# Designing a minibinder against HlyU

The target is the transcriptional activator HlyU from Alphaproteobacteria.

Target sequence: MKTRNPDPSFAAEAACTLLRALASPHRLMMMCALLDRDRSVGELAETLGMRIANVSQHLTLLRKDGLVTARRDGQTVWYAIASPAARELLAALHGIYCTPAAGDVPSSNTRQAPSSDKRPPR

Starting binder: PPPSSASAALYSWIRSQIDDARASGSISDSTDDALETLAWEMDDVFNNGLDDEDELYETLQDFYAQFADIIDDDDD

Modelled complex:
Amino acid sequence: MKTRNPDPSFAAEAACTLLRALASPHRLMMMCALLDRDRSVGELAETLGMRIANVSQHLTLLRKDGLVTARRDGQTVWYAIASPAARELLAALHGIYCTPAAGDVPSSNTRQAPSSDKRPPR
Amino acid sequence: PPPSSASAALYSWIRSQIDDARASGSISDSTDDALETLAWEMDDVFNNGLDDEDELYETLQDFYAQFADIIDDDDD
């Protein structure tokens, strides 16, 4: 792909497509979860606390824009990031928003709520 | 837990629509690839067994909407 195009409108269009695709906290978090390894739809849903329908919908949008790719292994579909530009942008956003987390914010995960109701939600 | 007969019927019907379109010989290679991936996602969701039947049924309806969009994108 040529990066030094004399007509910058091609580069702007490509950048806007990427930015539009990532302009959703859910899609952004899903892409970040894919940075370190491939994940299935079910794993993304569990890891991010999202419903499977939402994850599937977002993955379809991301795949349509070329940001992820799917492969089938048995009865499971695995997703991976397919865009080097997306990887670079995600790394930049991480550096901007996740550097010096001031304050004593509790760990982001772990069930610390000692609920006496042991039943999962319906 | 296995899906209800309604969700199983919808899943099978949508799969037949996808399979028919792919067998038609009138779609582009990129559309064929998109339909294959959609079928994979439908199989994955159906086999992973959403506990909520209404959510499973709604998710299958969303897959059919995606199928229609993919077919529409095959136009010039």

All structures and binding effects here are model predictions, and experiments might show something different.

## Binder helices 2 and 3

Trial 1. The starting binder has no reliable placement on HlyU. What do Glu41→Phe and Asp44→Val, in its helix 2, do?

Prediction: The pair is predicted to be harmful. The variant also lacks a reliable placement, so contacts cannot explain why, and the start remains the working design.

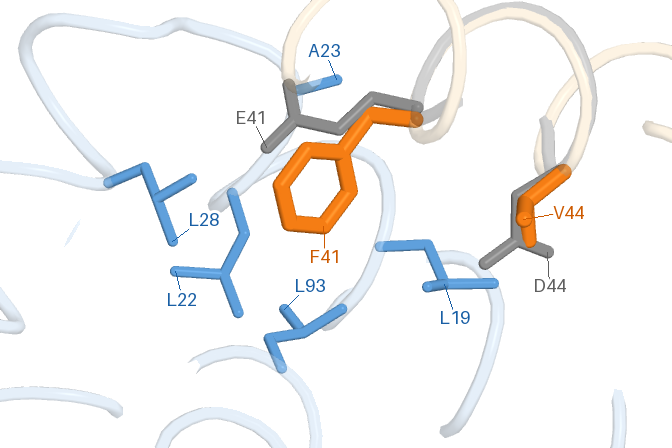
Glu41→Phe and Asp44→Val near target Leu19, Leu22 and Leu28, with the old binder overlaid on the new pose; old side chains are gray, new ones orange and target residues blue. Only one of the repeated predictions is pictured each time, with dashes for its possible hydrogen bonds; the text counts only contacts that most of the models share.

Trial 2. What about Phe63→Tyr in helix 3, where the binder likewise has no defined contacts?

Prediction: This mutation is predicted to be helpful and enters the working design. The binder now docks, with Tyr63 resting against target Ser56 and hydrogen bonding to it. The added hydroxyl probably helps fix the orientation.

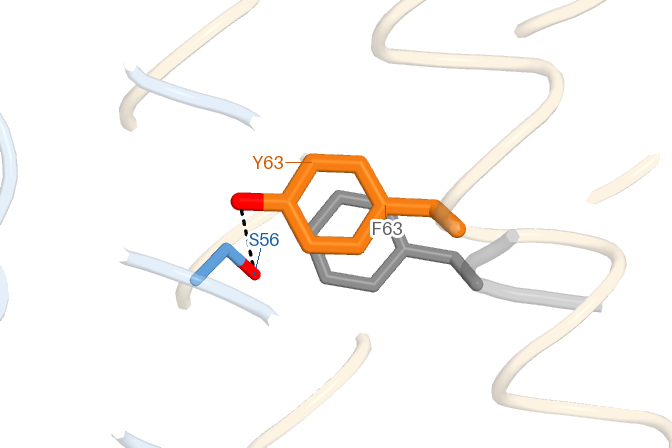
Phe63→Tyr beside target Ser56.

## Helix 2 and the target's strands

Trial 3. Binder Glu41 touches target Val41 and Tyr79 and hydrogen bonds to Ser56 and Tyr79. Binder Asp44 touches target Thr76 and hydrogen bonds to Val77's backbone. What follows from Glu41→Arg and Asp44→Glu?

Prediction: Together they are predicted to be very harmful, and are dropped. Docking becomes uncertain, perhaps because reversing one charge and lengthening the other side chain disrupts those bonds.

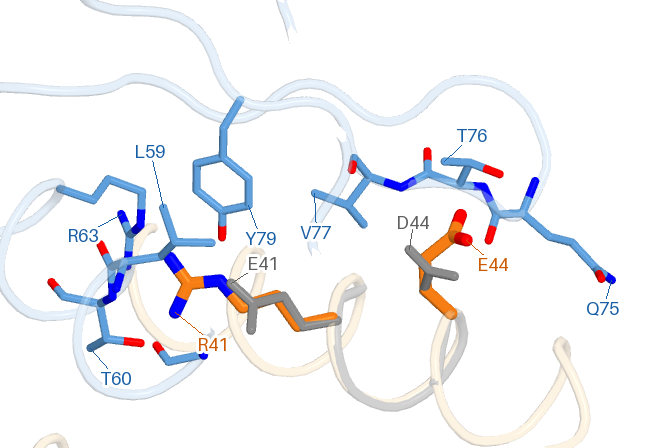
Glu41→Arg and Asp44→Glu, overlaid on the earlier pose, near target Ser56, Thr76, Val77 and Tyr79.

Trial 4. Binder Asp43 forms a salt bridge with target Arg72. How does Asp43→Tyr fare?

Prediction: It is predicted to be very harmful, so Asp43 stays. The variant finds no dependable pose, probably because neutral tyrosine cannot replace the charge pairing.

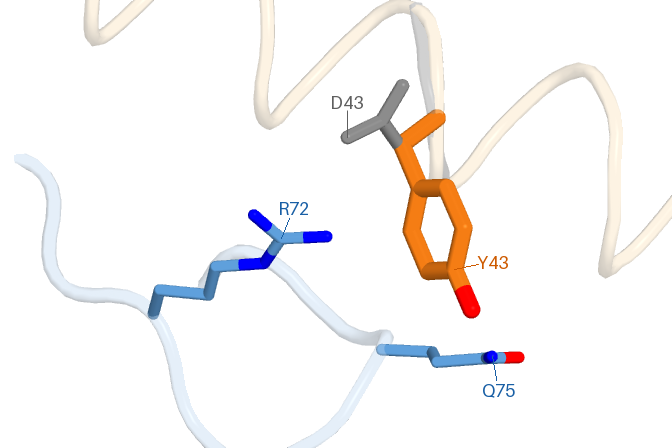
Asp43→Tyr, overlaid on the earlier pose, near target Arg72 and Gln75.

Trial 5. Binder Thr37 lies against target Arg63, and binder Asn47 against target Gln75. What happens with Thr37→Ile and Asn47→Tyr?

Prediction: The pair is predicted to be very helpful and is kept. Both retain their partners, and Ile37 also reaches target Ala70. Neighboring contacts shift, with binder Val45 now meeting target Ile52. Larger nonpolar surfaces may improve the fit, though neither mutation can be credited alone.

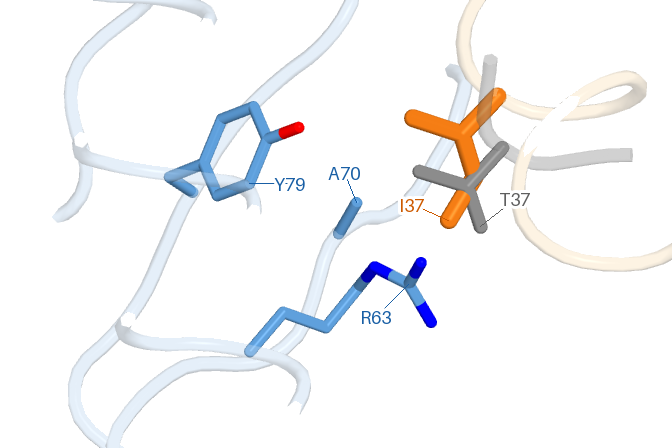
Thr37→Ile with target Arg63, Ala70 and Tyr79.

Trial 6. Binder Glu41 now touches target Val41 and Val77 while bonding to Ser56 and Tyr79; binder Tyr47 meets target Gln75. What do Glu41→Leu and Tyr47→Glu bring?

Prediction: They are predicted to be very harmful and are discarded. Glu47 still meets Gln75, but Leu41 retains only Val77. Leucine's inability to make side-chain hydrogen bonds is a plausible contributor.

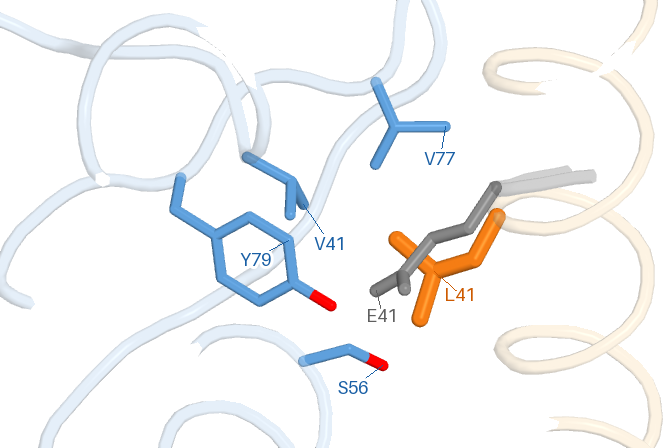
Glu41→Leu among target Val41, Ser56, Val77 and Tyr79.

## Target Ser56 and the surrounding surface

Trial 7. Binder Thr59 touches target Ile52, and binder Tyr63 touches Ile52 and Ser56. Binder Gln66 lies against target Ser56 and Gln57, hydrogen bonding to the serine. What of Thr59→Val, Tyr63→Ile and Gln66→Leu?

Prediction: The set is predicted to be harmful and is left behind. Leu66 keeps both neighbors, but Val59 only grazes Ile52 and Ile63 loses stable contact. Isoleucine may lack tyrosine's reach.

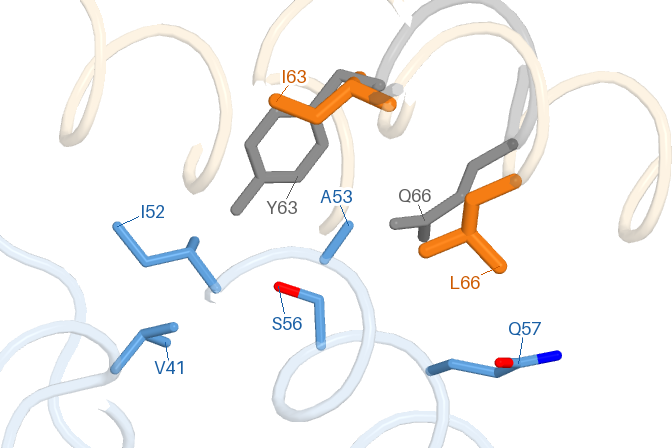
Gln66→Leu and Tyr63→Ile near target Ile52, Ser56 and Gln57.

Trial 8. Binder Glu41 and Gln66 both hydrogen bond to target Ser56, while binder Asp43 pairs with target Arg72. How do Glu41→Met, Asp43→Gln and Gln66→Val perform?

Prediction: These mutations are predicted to be very harmful and are dropped. No clear docking remains, possibly because several polar anchors disappear together.

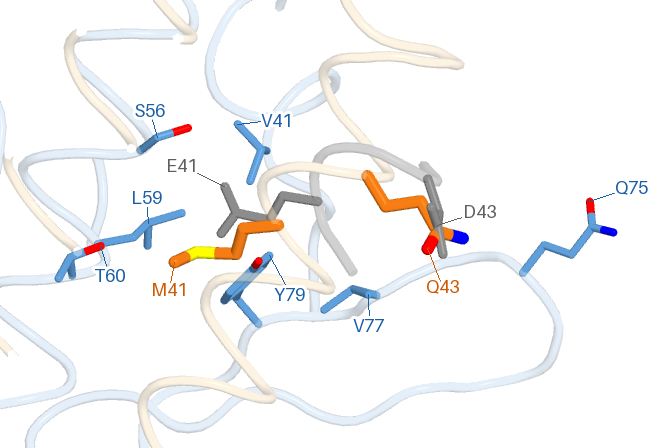
Glu41→Met and Asp43→Gln near target Ser56, Gln75 and Tyr79.

Trial 9. Binder Asp33 only brushes target Arg63, while binder Glu41 bonds to target Ser56 and Tyr79. What do Asp33→Trp and Glu41→Gln change?

Prediction: The working design stands, as the pair is predicted to be harmful. Trp33 still only brushes Arg63, and Gln41 keeps just the Tyr79 bond. This suggests that an amide serves the two target hydroxyls less well than a carboxylate.

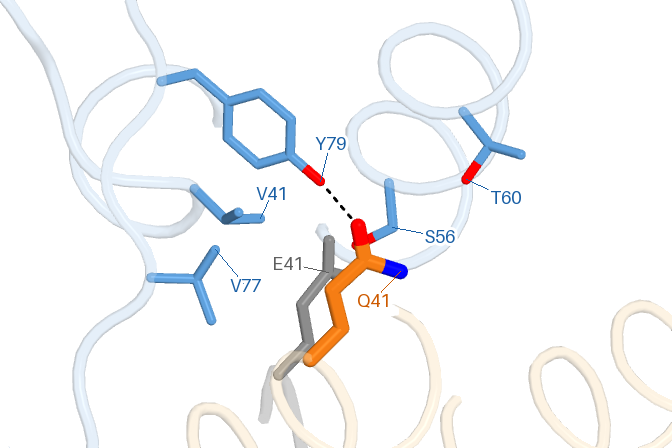
Glu41→Gln with target Val41, Ser56, Val77 and Tyr79.

Trial 10. Binder Asp62 pairs with target Arg51 and touches Ala53; binder Glu41 and Tyr63 both contact target Ser56. What comes of Glu41→Tyr, Asp62→Ser and Tyr63→Gly?

Prediction: The combination is predicted to be very harmful and is discarded. Its placement is uncertain. Crowding at 41, a lost salt bridge and a helix-loosening glycine could each contribute.

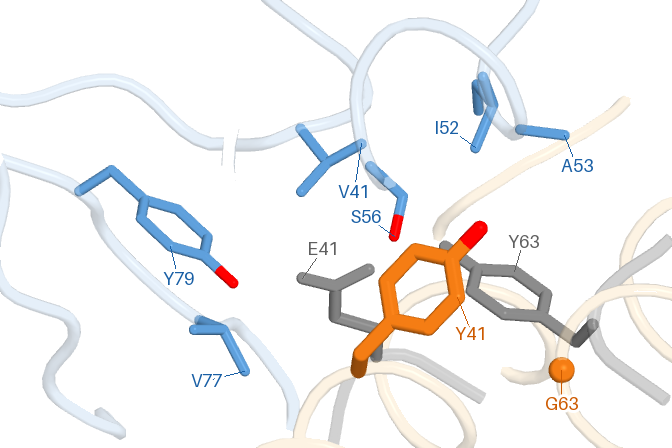
Glu41→Tyr and Tyr63→Gly near target Ile52, Ser56 and Tyr79.

## The charged edges and the helix between them

Trial 11. With binder Asp33 grazing target Arg63 and binder Asp43 paired with target Arg72, what do Asp33→Tyr and Asp43→Ser do?

Prediction: They are predicted to be very harmful, so both aspartates stay. Reliable docking disappears, consistent with a need for the Arg72 salt bridge.

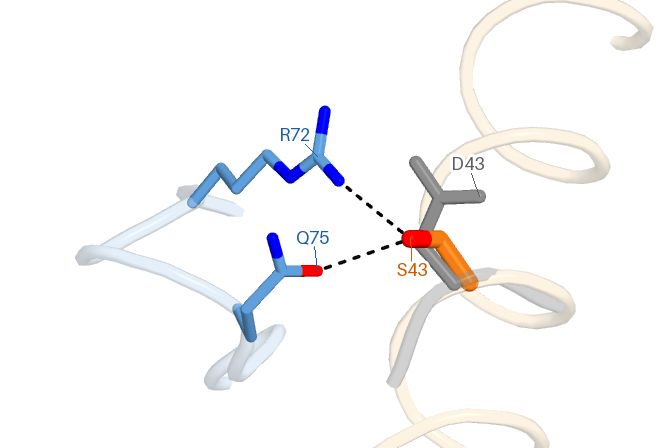
Asp43→Ser beside target Arg72 and Gln75.

Trial 12. Leu50, in a binder loop, touches target Ile52, and binder Glu58 pairs with target Arg51. How about Leu50→Ile and Glu58→Ala?

Prediction: The pair is predicted to be harmless but offers no clear gain and is not kept. Ile50 preserves the Ile52 contact, while Ala58 makes no lasting contact. Binder Asp62 may be partner enough for Arg51.

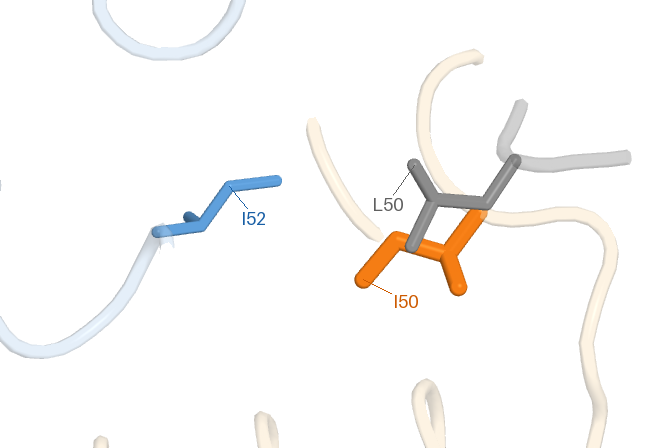
Leu50→Ile beside target Ile52.

Trial 13. Binder Asp62 contacts target Arg51 and Ala53, whereas binder Asp73 has no regular partner. What results from Asp62→Glu and Asp73→Glu?

Prediction: Lengthening both acids is predicted to be helpful, and they join the working design. Glu62 keeps the same contacts, and Glu73 forms a salt bridge with target Lys64. The extra methylene plausibly supplies the reach, though neither mutation is tested alone.

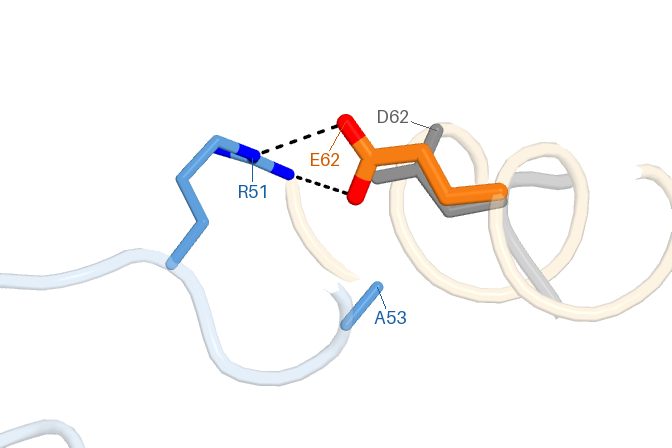
Asp62→Glu with target Arg51 and Ala53.

Trial 14. Binder Asp44 contacts target Gln75, Thr76 and Val77's backbone. Binder Tyr63 touches target Ile52 and Ser56, and binder Gln66 meets target Ala53, Ser56 and Gln57. What happens with Asp44→Ile, Tyr63→Gln and Gln66→Leu?

Prediction: The trio is predicted to be harmful and is dropped. The binder docks differently: Ile44 meets target Ile52 and Ser56, Gln63 meets target Thr60, and Leu66 meets target Arg63 and Lys64. Losing the backbone bond and the ring may release the earlier pose.

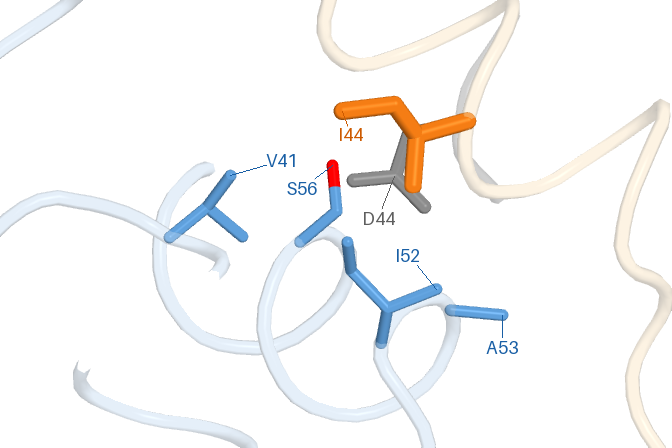
Asp44→Ile near target Ile52 and Ser56, with the old binder overlaid on the new pose.

Trial 15. Binder Asp33 now forms a salt bridge with target Arg63, as binder Asp43 does with target Arg72. What do Asp33→Glu and Asp43→Tyr yield?

Prediction: This pair is predicted to be very harmful and is discarded. Glu33 keeps its bridge, but Tyr43 meets target Gln75 instead of Arg72, and binder Asp44 loses its contacts. Given trial 4, the tyrosine is the likely cause.

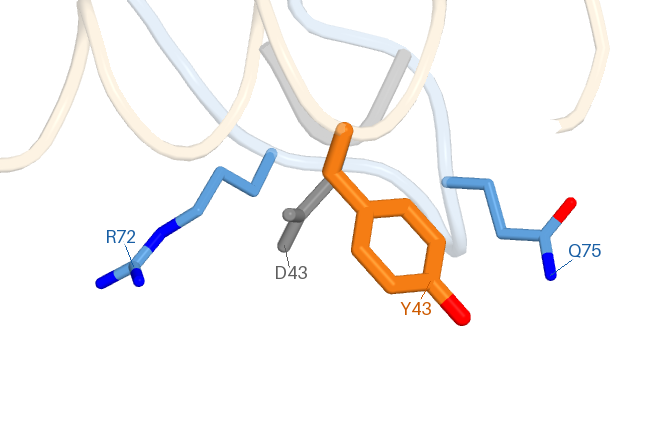
Asp43→Tyr with target Arg72 and Gln75.

Trial 16. Binder Ser30 has no stable partner, and Ile37 touches target Arg63 and Ala70. Binder Gln66 hydrogen bonds to target Ser56 and Ala53's backbone. How do Ser30→Gln, Ile37→Val and Gln66→Leu fare?

Prediction: Together they are predicted to be helpful, and are kept. Gln30 reaches target Lys64, Val37 retains both partners, and Leu66 rests on target Ser56 and Gln57. Binder Tyr63 bonds to Ser56, perhaps compensating for the glutamine. Both earlier Leu66 variants lack this tyrosine, which may explain the difference.

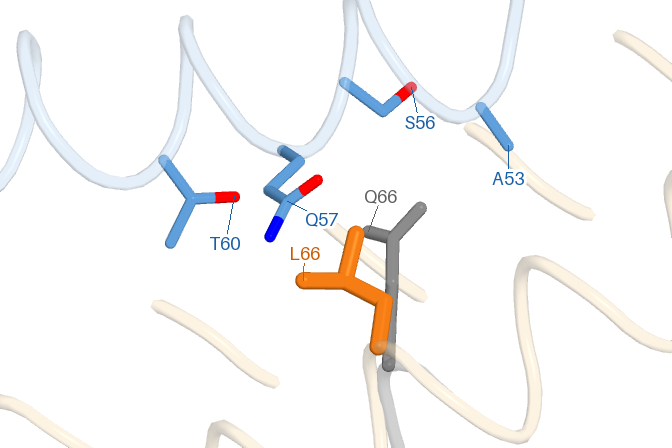
Gln66→Leu with target Ala53, Ser56, Gln57 and Thr60.

## Helix 1, behind the interface

Trial 17. Binder Tyr11 and Trp13 make no sustained contact with HlyU. What do Tyr11→Arg and Trp13→Arg do?

Prediction: The pair is predicted to be harmless, leaving the working design as it is. Neither arginine engages the target, which probably explains the indifference despite some contact shifts elsewhere.

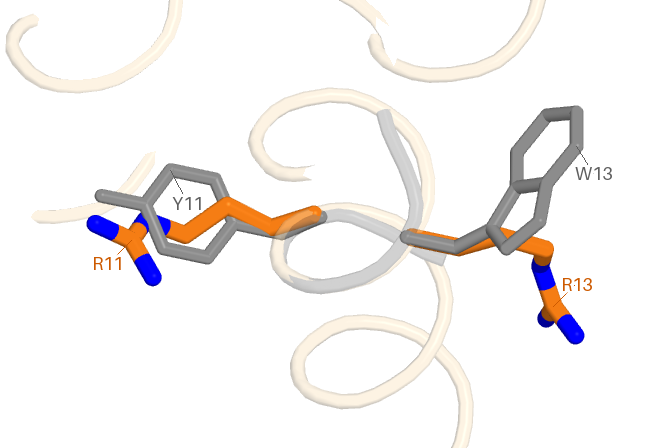
Tyr11→Arg and Trp13→Arg, with no target residue close enough to draw.

## The whole interface

The best design comes from trial 16 and is predicted to be far better than the start, with a confidently modelled interface. It carries Ser30→Gln, Thr37→Val, Asn47→Tyr, Asp62→Glu, Phe63→Tyr, Gln66→Leu and Asp73→Glu.

Final binder: PPPSSASAALYSWIRSQIDDARASGSISDQTDDALEVLAWEMDDVFYNGLDDEDELYETLQEYYALFADIIDEDDD

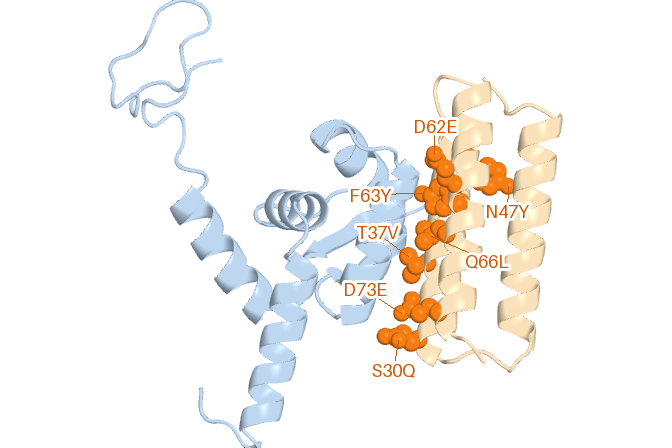
The final complex, with the target pale blue, the binder pale orange and side chains that differ from the start as orange spheres.

On binder helix 2, the predictions favor acids: Glu41 for the hydroxyls of target Ser56 and Tyr79, Asp43 for target Arg72, and Asp44 for the backbone of target Val77. Of these, only Asp43 is tested alone. The favored designs also place a branched nonpolar residue at 37 against target Arg63 and Ala70, and tyrosine at 47 against target Gln75. Binder Trp40 covers target Ala70 to Arg72 but is never varied.

On helix 3, the predictions favor Tyr63, whose ring and hydroxyl can both meet target Ser56. Grouped mutations support leucine at 66 alongside that tyrosine, and glutamates at 62 and 73 facing target Arg51 and Lys64. The predictions disfavor variants that trade the central helix 2 acids for neutral, bulky or positive side chains, or that remove the ring at binder position 63.